# Mutating a minibinder against a bacterial S1 domain

A site that mixes exposed hydrophobic side chains with charged ones poses a chemical problem: a binder must cover the former without stranding the latter away from water or a partner. The S1 motif domain of polyribonucleotide nucleotidyltransferase from Phenylobacterium zucineum presented such a surface to an 80-residue helical minibinder.

Target sequence: GQIYTGKVVKIVDFGAFVNFFGAKDGLVHVSQISNERVAKVSDVLTEGQQVKVKLLGFDDRGKTRLSMK

Starting binder: SDEDEEAAEELIEAVEAKGRKKLAKVFRKLLRYIRRQPKRFRRLAFRRLRRVIRRNRNADDVEEVSEEAADIGWDVHNAQ

This is the structural model for those sequences.
């Protein structure tokens, strides 16, 4: 997985949507935000925040899975 | 939409009643997310959530289910 700089565009209870290239956003699942347990995504991330994300892969539908670990 | 939402809610309550609180919480996160979306996305999303719950209500790997359920959120988010 390559590392990209992306922008948090939406925070939800199961993670954060991050735009790092193209028209579609990737998802950083809540389990992929930190090595420490994250109880609430909004405690550690803010909309508009720039973050470094690792591209874990694409599925058959082009869904991008991202990690901040 | 109302019917699929009610069915999903009943399934989540049943999962919790069986003592599967972590799994029920996974599904509740998606239920809350879908409720907040524009109406044109809700019917299909609730139907998908209902199917995911039915398929996974006895699953051992809660984290794997959480990732599968999050696919619903990904699709709704990127359709907008």
């Amino acid at each position: 997985g390559q590392i990209y700089t992306g922008k948090v565009v939406k925070i939800v209870d199961f993670g954060a949507f991050v735009n790092f290239f193209g028209a579609k956003d990737g998802l950083v699942h809540v389990s992929q935000i930190s090595n420490e347990r994250v109880a609430k995504v909004s405690d550690v991330l803010t909309e508009g925040q720039q973050v470094k994300v690792k591209l874990l892969g694409f599925d058959d539908r082009g869904k991008t899975r991202l990690s901040m670990k | 939409s109302d019917e699929d939402e009610e069915a999903a809610e009943e399934l989540i309550e049943a999962v919790e009643a069986k003592g599967r609180k972590k799994l029920a919480k996974v599904f509740r996160k998606l239920l809350r997310y879908i409720r907040r979306q524009p109406k044109r996305f809700r019917r299909l999303a609730f139907r998908r959530l209902r199917r995911v719950i039915r398929r996974n209500r006895n699953a051992d790997d809660v984290e794997e289910v959480s990732e599968e359920a999050a696919d619903i959120g990904w699709d709704v988010h990127n359709a907008q």

No experiment stands behind these structures or binding outcomes; all were computed.

Binder helix 4 initially lay across the target's strands, meeting Phe17, His29, Lys63 and Arg65, while helix 2 met Val12, Asp13 and Phe14. Each variant was made from, and compared with, the best design so far, called the reference. Mutations always refer to the binder.

## Variant 1

Mutating glutamate 67 to lysine and asparagine 78 to serine gave a variant predicted to lose much affinity. In helix 4, Lys67 still touched target His29 but gave up the salt bridge to Arg65, which binder Asp71 took over. The shorter Ser78 lost contact with target Lys24 and the Asp25 backbone. Either mutation could have been responsible.

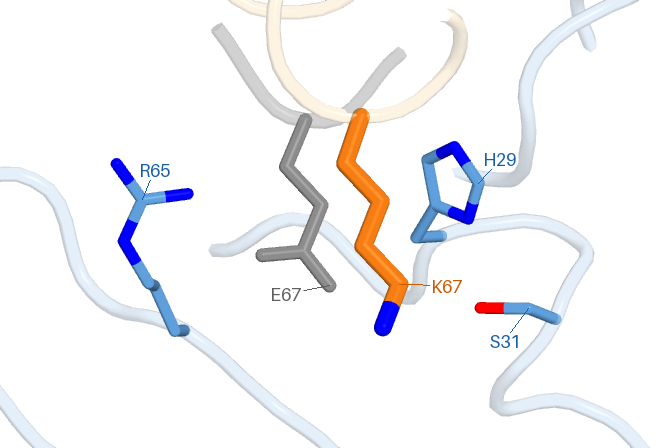
Glutamate 67 to lysine near target His29, Ser31 and Arg65, with the old side chain gray, the new one orange and target residues blue. Here and below, any dashes link polar atoms that lie close in one sampled model; some don't hold up in repeat predictions, and the text doesn't count them.

## Variant 2

With leucine 30 to alanine and histidine 77 to glutamine, predicted affinity trailed the reference by far. No reliable bound arrangement emerged. Leu30 had covered target Phe14, while His77 had packed against Lys10 and Phe17 and hydrogen-bonded to Asp25, so two separate contact points were altered together.

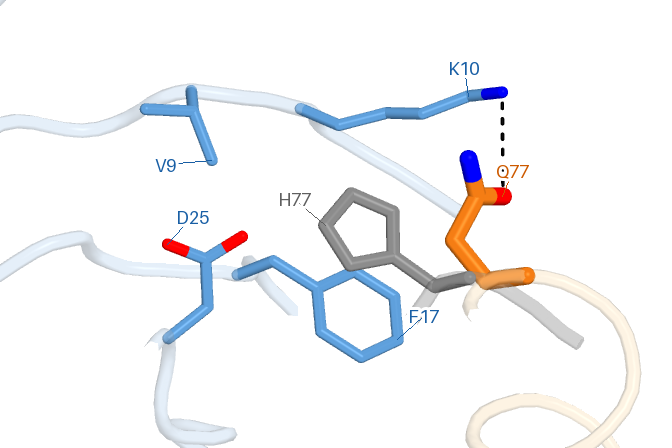
Histidine 77 to glutamine near target Lys10, Phe17 and Asp25.

## Variant 3

Glycine 73 to threonine was predicted to be strongly affinity-reducing. Glycine, in helix 4, had only grazed target Phe14 and Phe17. Threonine packed against both, but binder Tyr33 lost Phe14 and Glu63 lost its hydrogen bond to target Ser31. The added bulk probably disturbed a close fit.

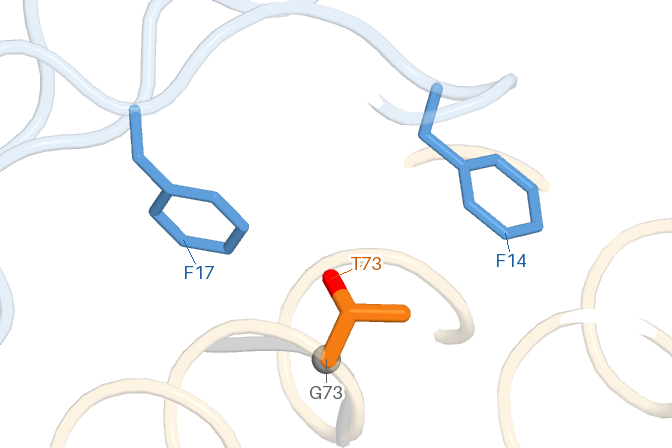
Glycine 73 to threonine beside target Phe14 and Phe17.

## Variant 4

Our model estimated that leucine 30 to lysine with glutamate 67 to arginine greatly diminished binding. It could not place the binder with confidence. A charge replaced the hydrophobic partner of target Phe14, and a cation replaced the acidic partner of Arg65; either may have been costly.

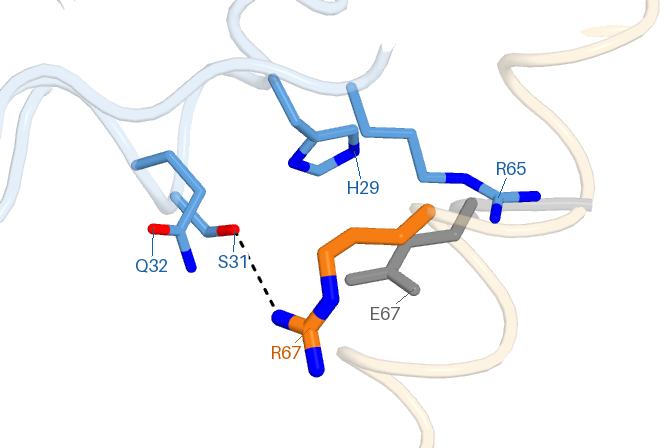
Glutamate 67 to arginine near target His29, Gln32 and Arg65.

## Variant 5

The predicted effect of tryptophan 74 to leucine was an improvement in binding. Tryptophan had packed against target Phe17 and Lys63 and hydrogen-bonded to the Asp25 backbone. Leucine could not make that bond, but kept the packing and added Gly26 and Leu27. Binder Tyr33 also reached target Phe17, and Asp71 paired with Arg65, suggesting that the smaller side chain let the helices seat better. This variant became the reference.

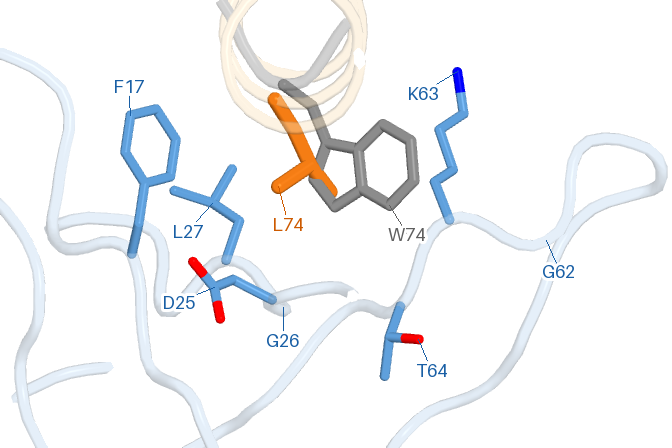
Tryptophan 74 to leucine among target Phe17, Gly26, Leu27 and Lys63.

## Variant 6

The variant combining glutamate 67 to lysine and aspartate 71 to leucine gained predicted affinity. Both salt bridges to target Arg65 disappeared. Lys67 stayed against His29, while Leu71 packed against Lys63 and Arg65, whose long aliphatic stems can suit a hydrophobic neighbor. Neither mutation could be credited alone, and both were carried forward.

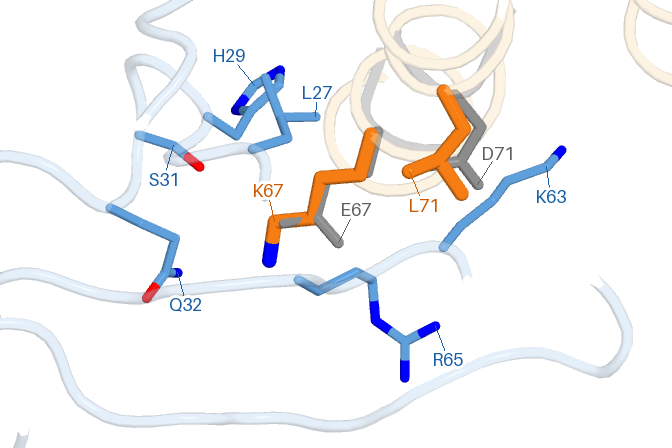
Glutamate 67 to lysine and aspartate 71 to leucine near target His29, Lys63 and Arg65.

## Variant 7

The computed affinity conferred by leucine 30 to threonine and asparagine 78 to lysine fell below that of the reference. Thr30 no longer held target Phe14. Lys78 merely brushed the loop around target Lys24, losing the hydrogen bond to the Asp25 backbone. New contacts elsewhere, including with target Leu27, apparently did not compensate.

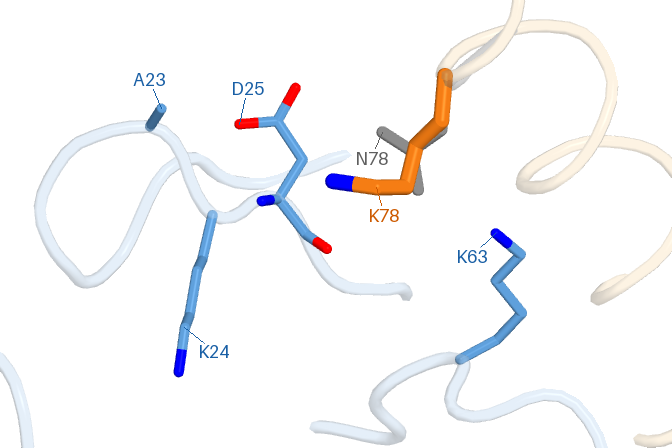
Asparagine 78 to lysine near target Lys24, Asp25 and Lys63.

## Variant 8

Arginine 43 to lysine was predicted to be roughly affinity-neutral. This helix 3 position made no lasting target contact with either residue, and its charge was preserved. The reference was retained.

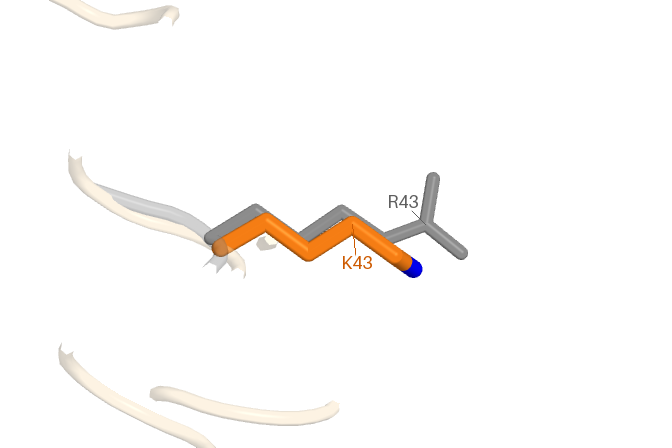
Arginine 43 to lysine, with no target residue near enough to be drawn.

## Variant 9

Leucine 74 to isoleucine was estimated to diminish binding sharply. Isoleucine kept target Phe17, Leu27 and Lys63 but missed Gly26, and binder Tyr33 lost Phe17. Because the two residues are isomers, shape was the likely cause: isoleucine branches nearer the backbone and is also less favorable in helices.

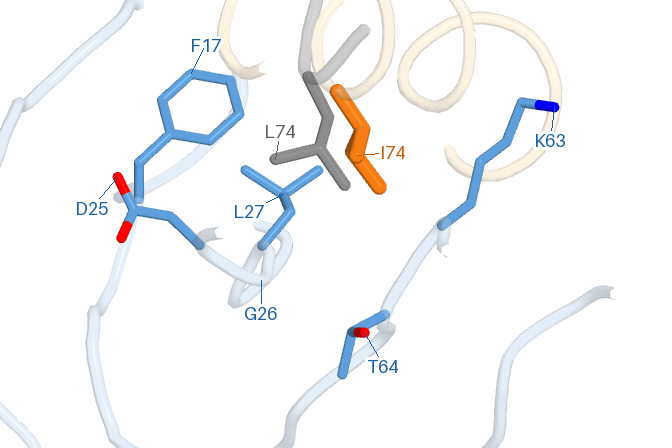
Leucine 74 to isoleucine among target Phe17, Gly26, Leu27 and Lys63.

## Variant 10

The effect of lysine 67 to methionine on modelled binding was essentially neutral. Methionine packed against target His29 as lysine had, suggesting that the positive charge was dispensable. Binder Ala70 and Leu71 gained target Leu27, while Glu63 lost packing against Ser31. Lys67 was kept.

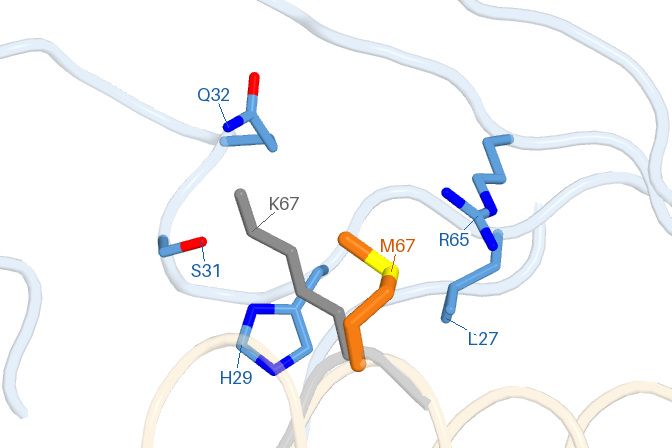
Lysine 67 to methionine near target Leu27, His29 and Arg65.

## Variant 11

The variant carrying leucine 74 to threonine and asparagine 78 to tyrosine lost much of its predicted affinity. Its placement on the target was uncertain. Threonine offered less hydrophobic surface for target Phe17 and Leu27, and tyrosine replaced a small backbone-binding amide with a bulky ring. Their contributions could not be separated.

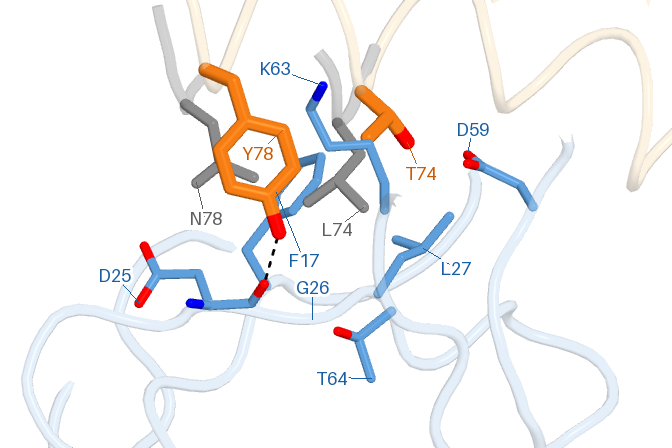
Leucine 74 to threonine and asparagine 78 to tyrosine near target Phe17, Asp25 and Leu27.

## Variant 12

With alanine 70 to leucine and asparagine 78 to proline, expected affinity lay far below that of the reference. No dependable complex was obtained. Leucine may have crowded target Phe14, where alanine had fitted, while proline removed the amide that bound Asp25 and could have distorted the end of helix 4.

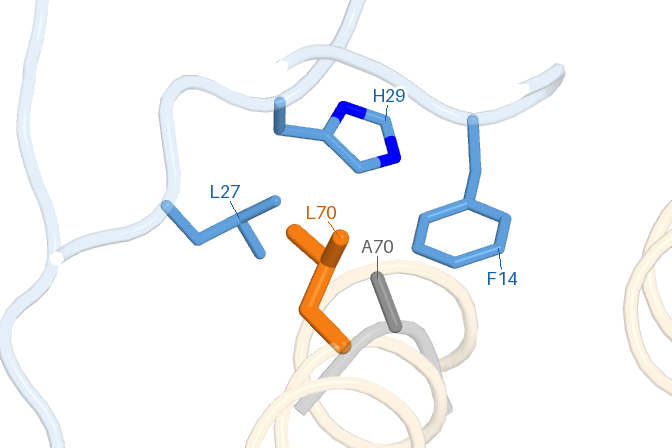
Alanine 70 to leucine, laid onto the earlier design's pose, near target Phe14, Leu27 and His29.

## Variant 13

Glycine 73 to leucine was computed to be strongly affinity-reducing. Leucine contacted target Phe14 and Phe17, but binder Tyr33 lost both, and Lys29 shifted from target Asp13 to Phe14. As with threonine, a side chain here appeared to displace existing packing.

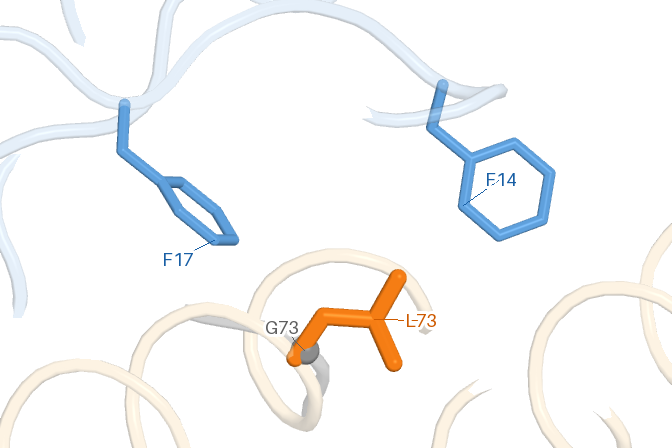
Glycine 73 to leucine beside target Phe14 and Phe17.

## Variant 14

Our model estimated that tyrosine 33 to glutamine with lysine 67 to tyrosine greatly weakened binding. Gln33 retained target Phe14 but lost Val12 and Phe17. Tyr67 packed against target His29 and Arg65 and added a backbone hydrogen bond with His29. Losing aromatic coverage at position 33 was a plausible cause, though this pair did not isolate it.

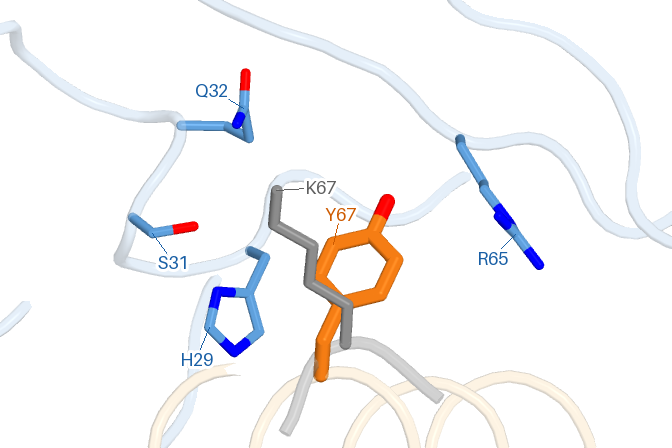
Lysine 67 to tyrosine near target His29, Ser31 and Arg65.

## Variant 15

Judged against the reference, the predicted effect of leucine 71 to aspartate and aspartate 75 to tryptophan was improved binding. The restored Asp71 formed a salt bridge with target Arg65, as did binder Glu64, and Leu74 exchanged target Lys63 for Thr64. Trp75 gave up a salt bridge to target Lys63 and only grazed Arg61, so its contacts offered little explanation. Both mutations entered the reference.

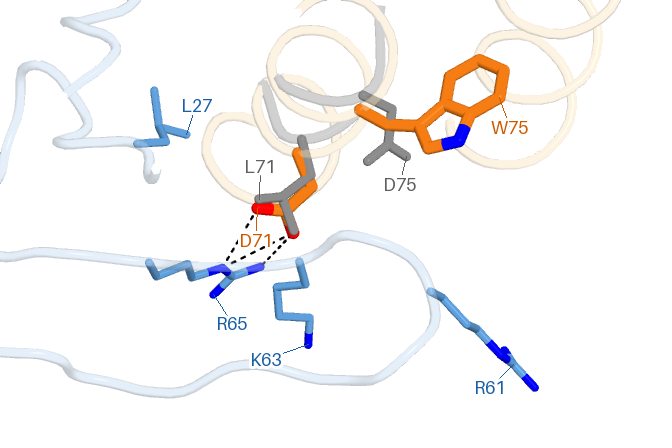
Leucine 71 to aspartate and aspartate 75 to tryptophan near target Arg61, Lys63 and Arg65.

## Variant 16

The tyrosine 33 to methionine variant suffered a large loss of predicted affinity. The binder could no longer be positioned reliably. Tyrosine had spanned target Val12, Phe14 and Phe17 from helix 2, and a flexible hydrophobic chain was apparently no substitute for its broad, rigid ring.

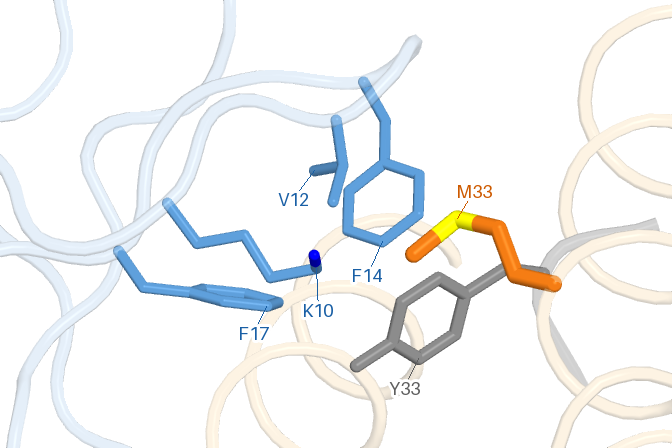
Tyrosine 33 to methionine, laid onto the earlier design's pose, near target Val12, Phe14 and Phe17.

## Variant 17

The modelled affinity conferred by alanine 70 to valine and histidine 77 to glutamine trailed the reference by a wide margin. The binding geometry was unresolved. Valine added branched bulk beside target Phe14, and glutamine removed the ring that had lain against Phe17 and bonded to Asp25. Either could have contributed.

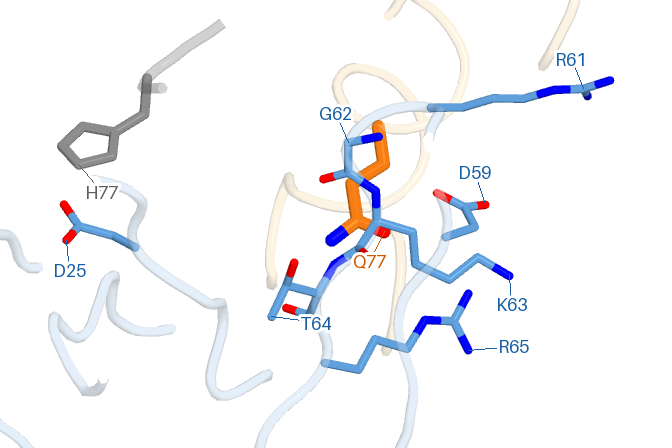
Histidine 77 to glutamine, laid onto the earlier design's pose, with target Asp25, Arg61 and Lys63 among the residues drawn.

## Variant 18

Glutamate 63 to leucine was predicted to be about affinity-neutral. Leucine lost the hydrogen bond to target Ser31 and only skimmed Ser31 and His29, suggesting that this bond mattered little. Binder Arg48 gained a hydrogen bond to the target Arg61 backbone, while Arg32 lost its salt bridge with Asp13. The reference was unchanged.

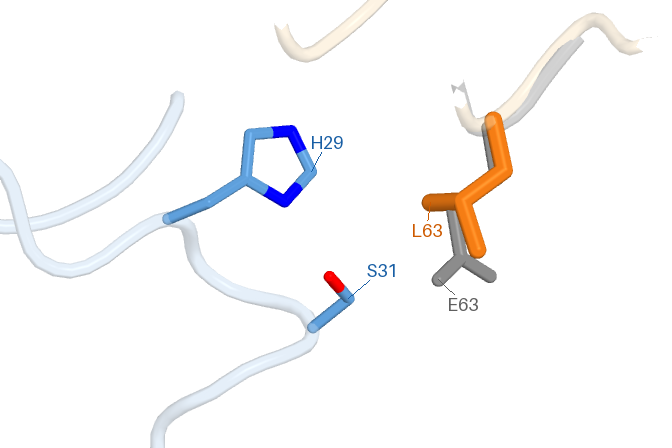
Glutamate 63 to leucine near target His29 and Ser31.

## What the predictions favored

Variant 15 was the best design overall, with a confidently modelled interface and far better predicted binding than the start. It carried glutamate 67 to lysine, tryptophan 74 to leucine and aspartate 75 to tryptophan.

Final binder: SDEDEEAAEELIEAVEAKGRKKLAKVFRKLLRYIRRQPKRFRRLAFRRLRRVIRRNRNADDVEEVSKEAADIGLWVHNAQ

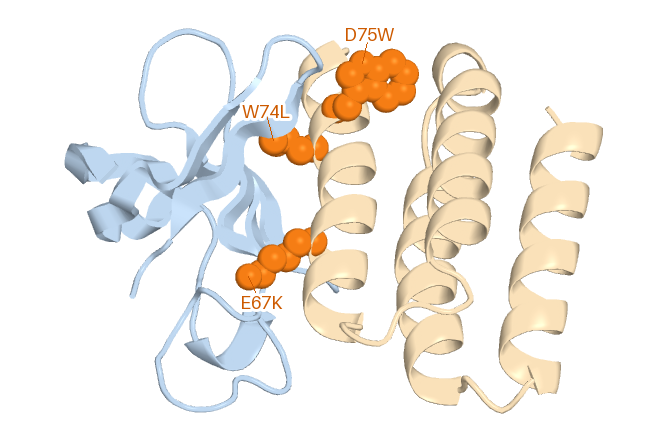
The final complex, with the target pale blue, the binder pale orange and side chains differing from the start as orange spheres.

The predictions favored a close fit over target Val12, Phe14, Phe17 and Leu27. Single mutations supported an aromatic Tyr33, glycine at position 73, and leucine at 74 in preference to tryptophan or isoleucine. A hydrophobic Leu30, a small Ala70, and hydrogen bonding from His77 and Asn78 to target Asp25 also appeared useful, although these residues were changed only in pairs.

The polar margins allowed more freedom. Lysine or methionine at binder position 67 suited target His29, and position 63 tolerated leucine. The best design met target Arg65 with acidic Glu64 and Asp71, although Leu71 had also featured in a predicted gain. The changes to avoid were added bulk at position 73, branching near the backbone at 74, and loss of the ring at 33.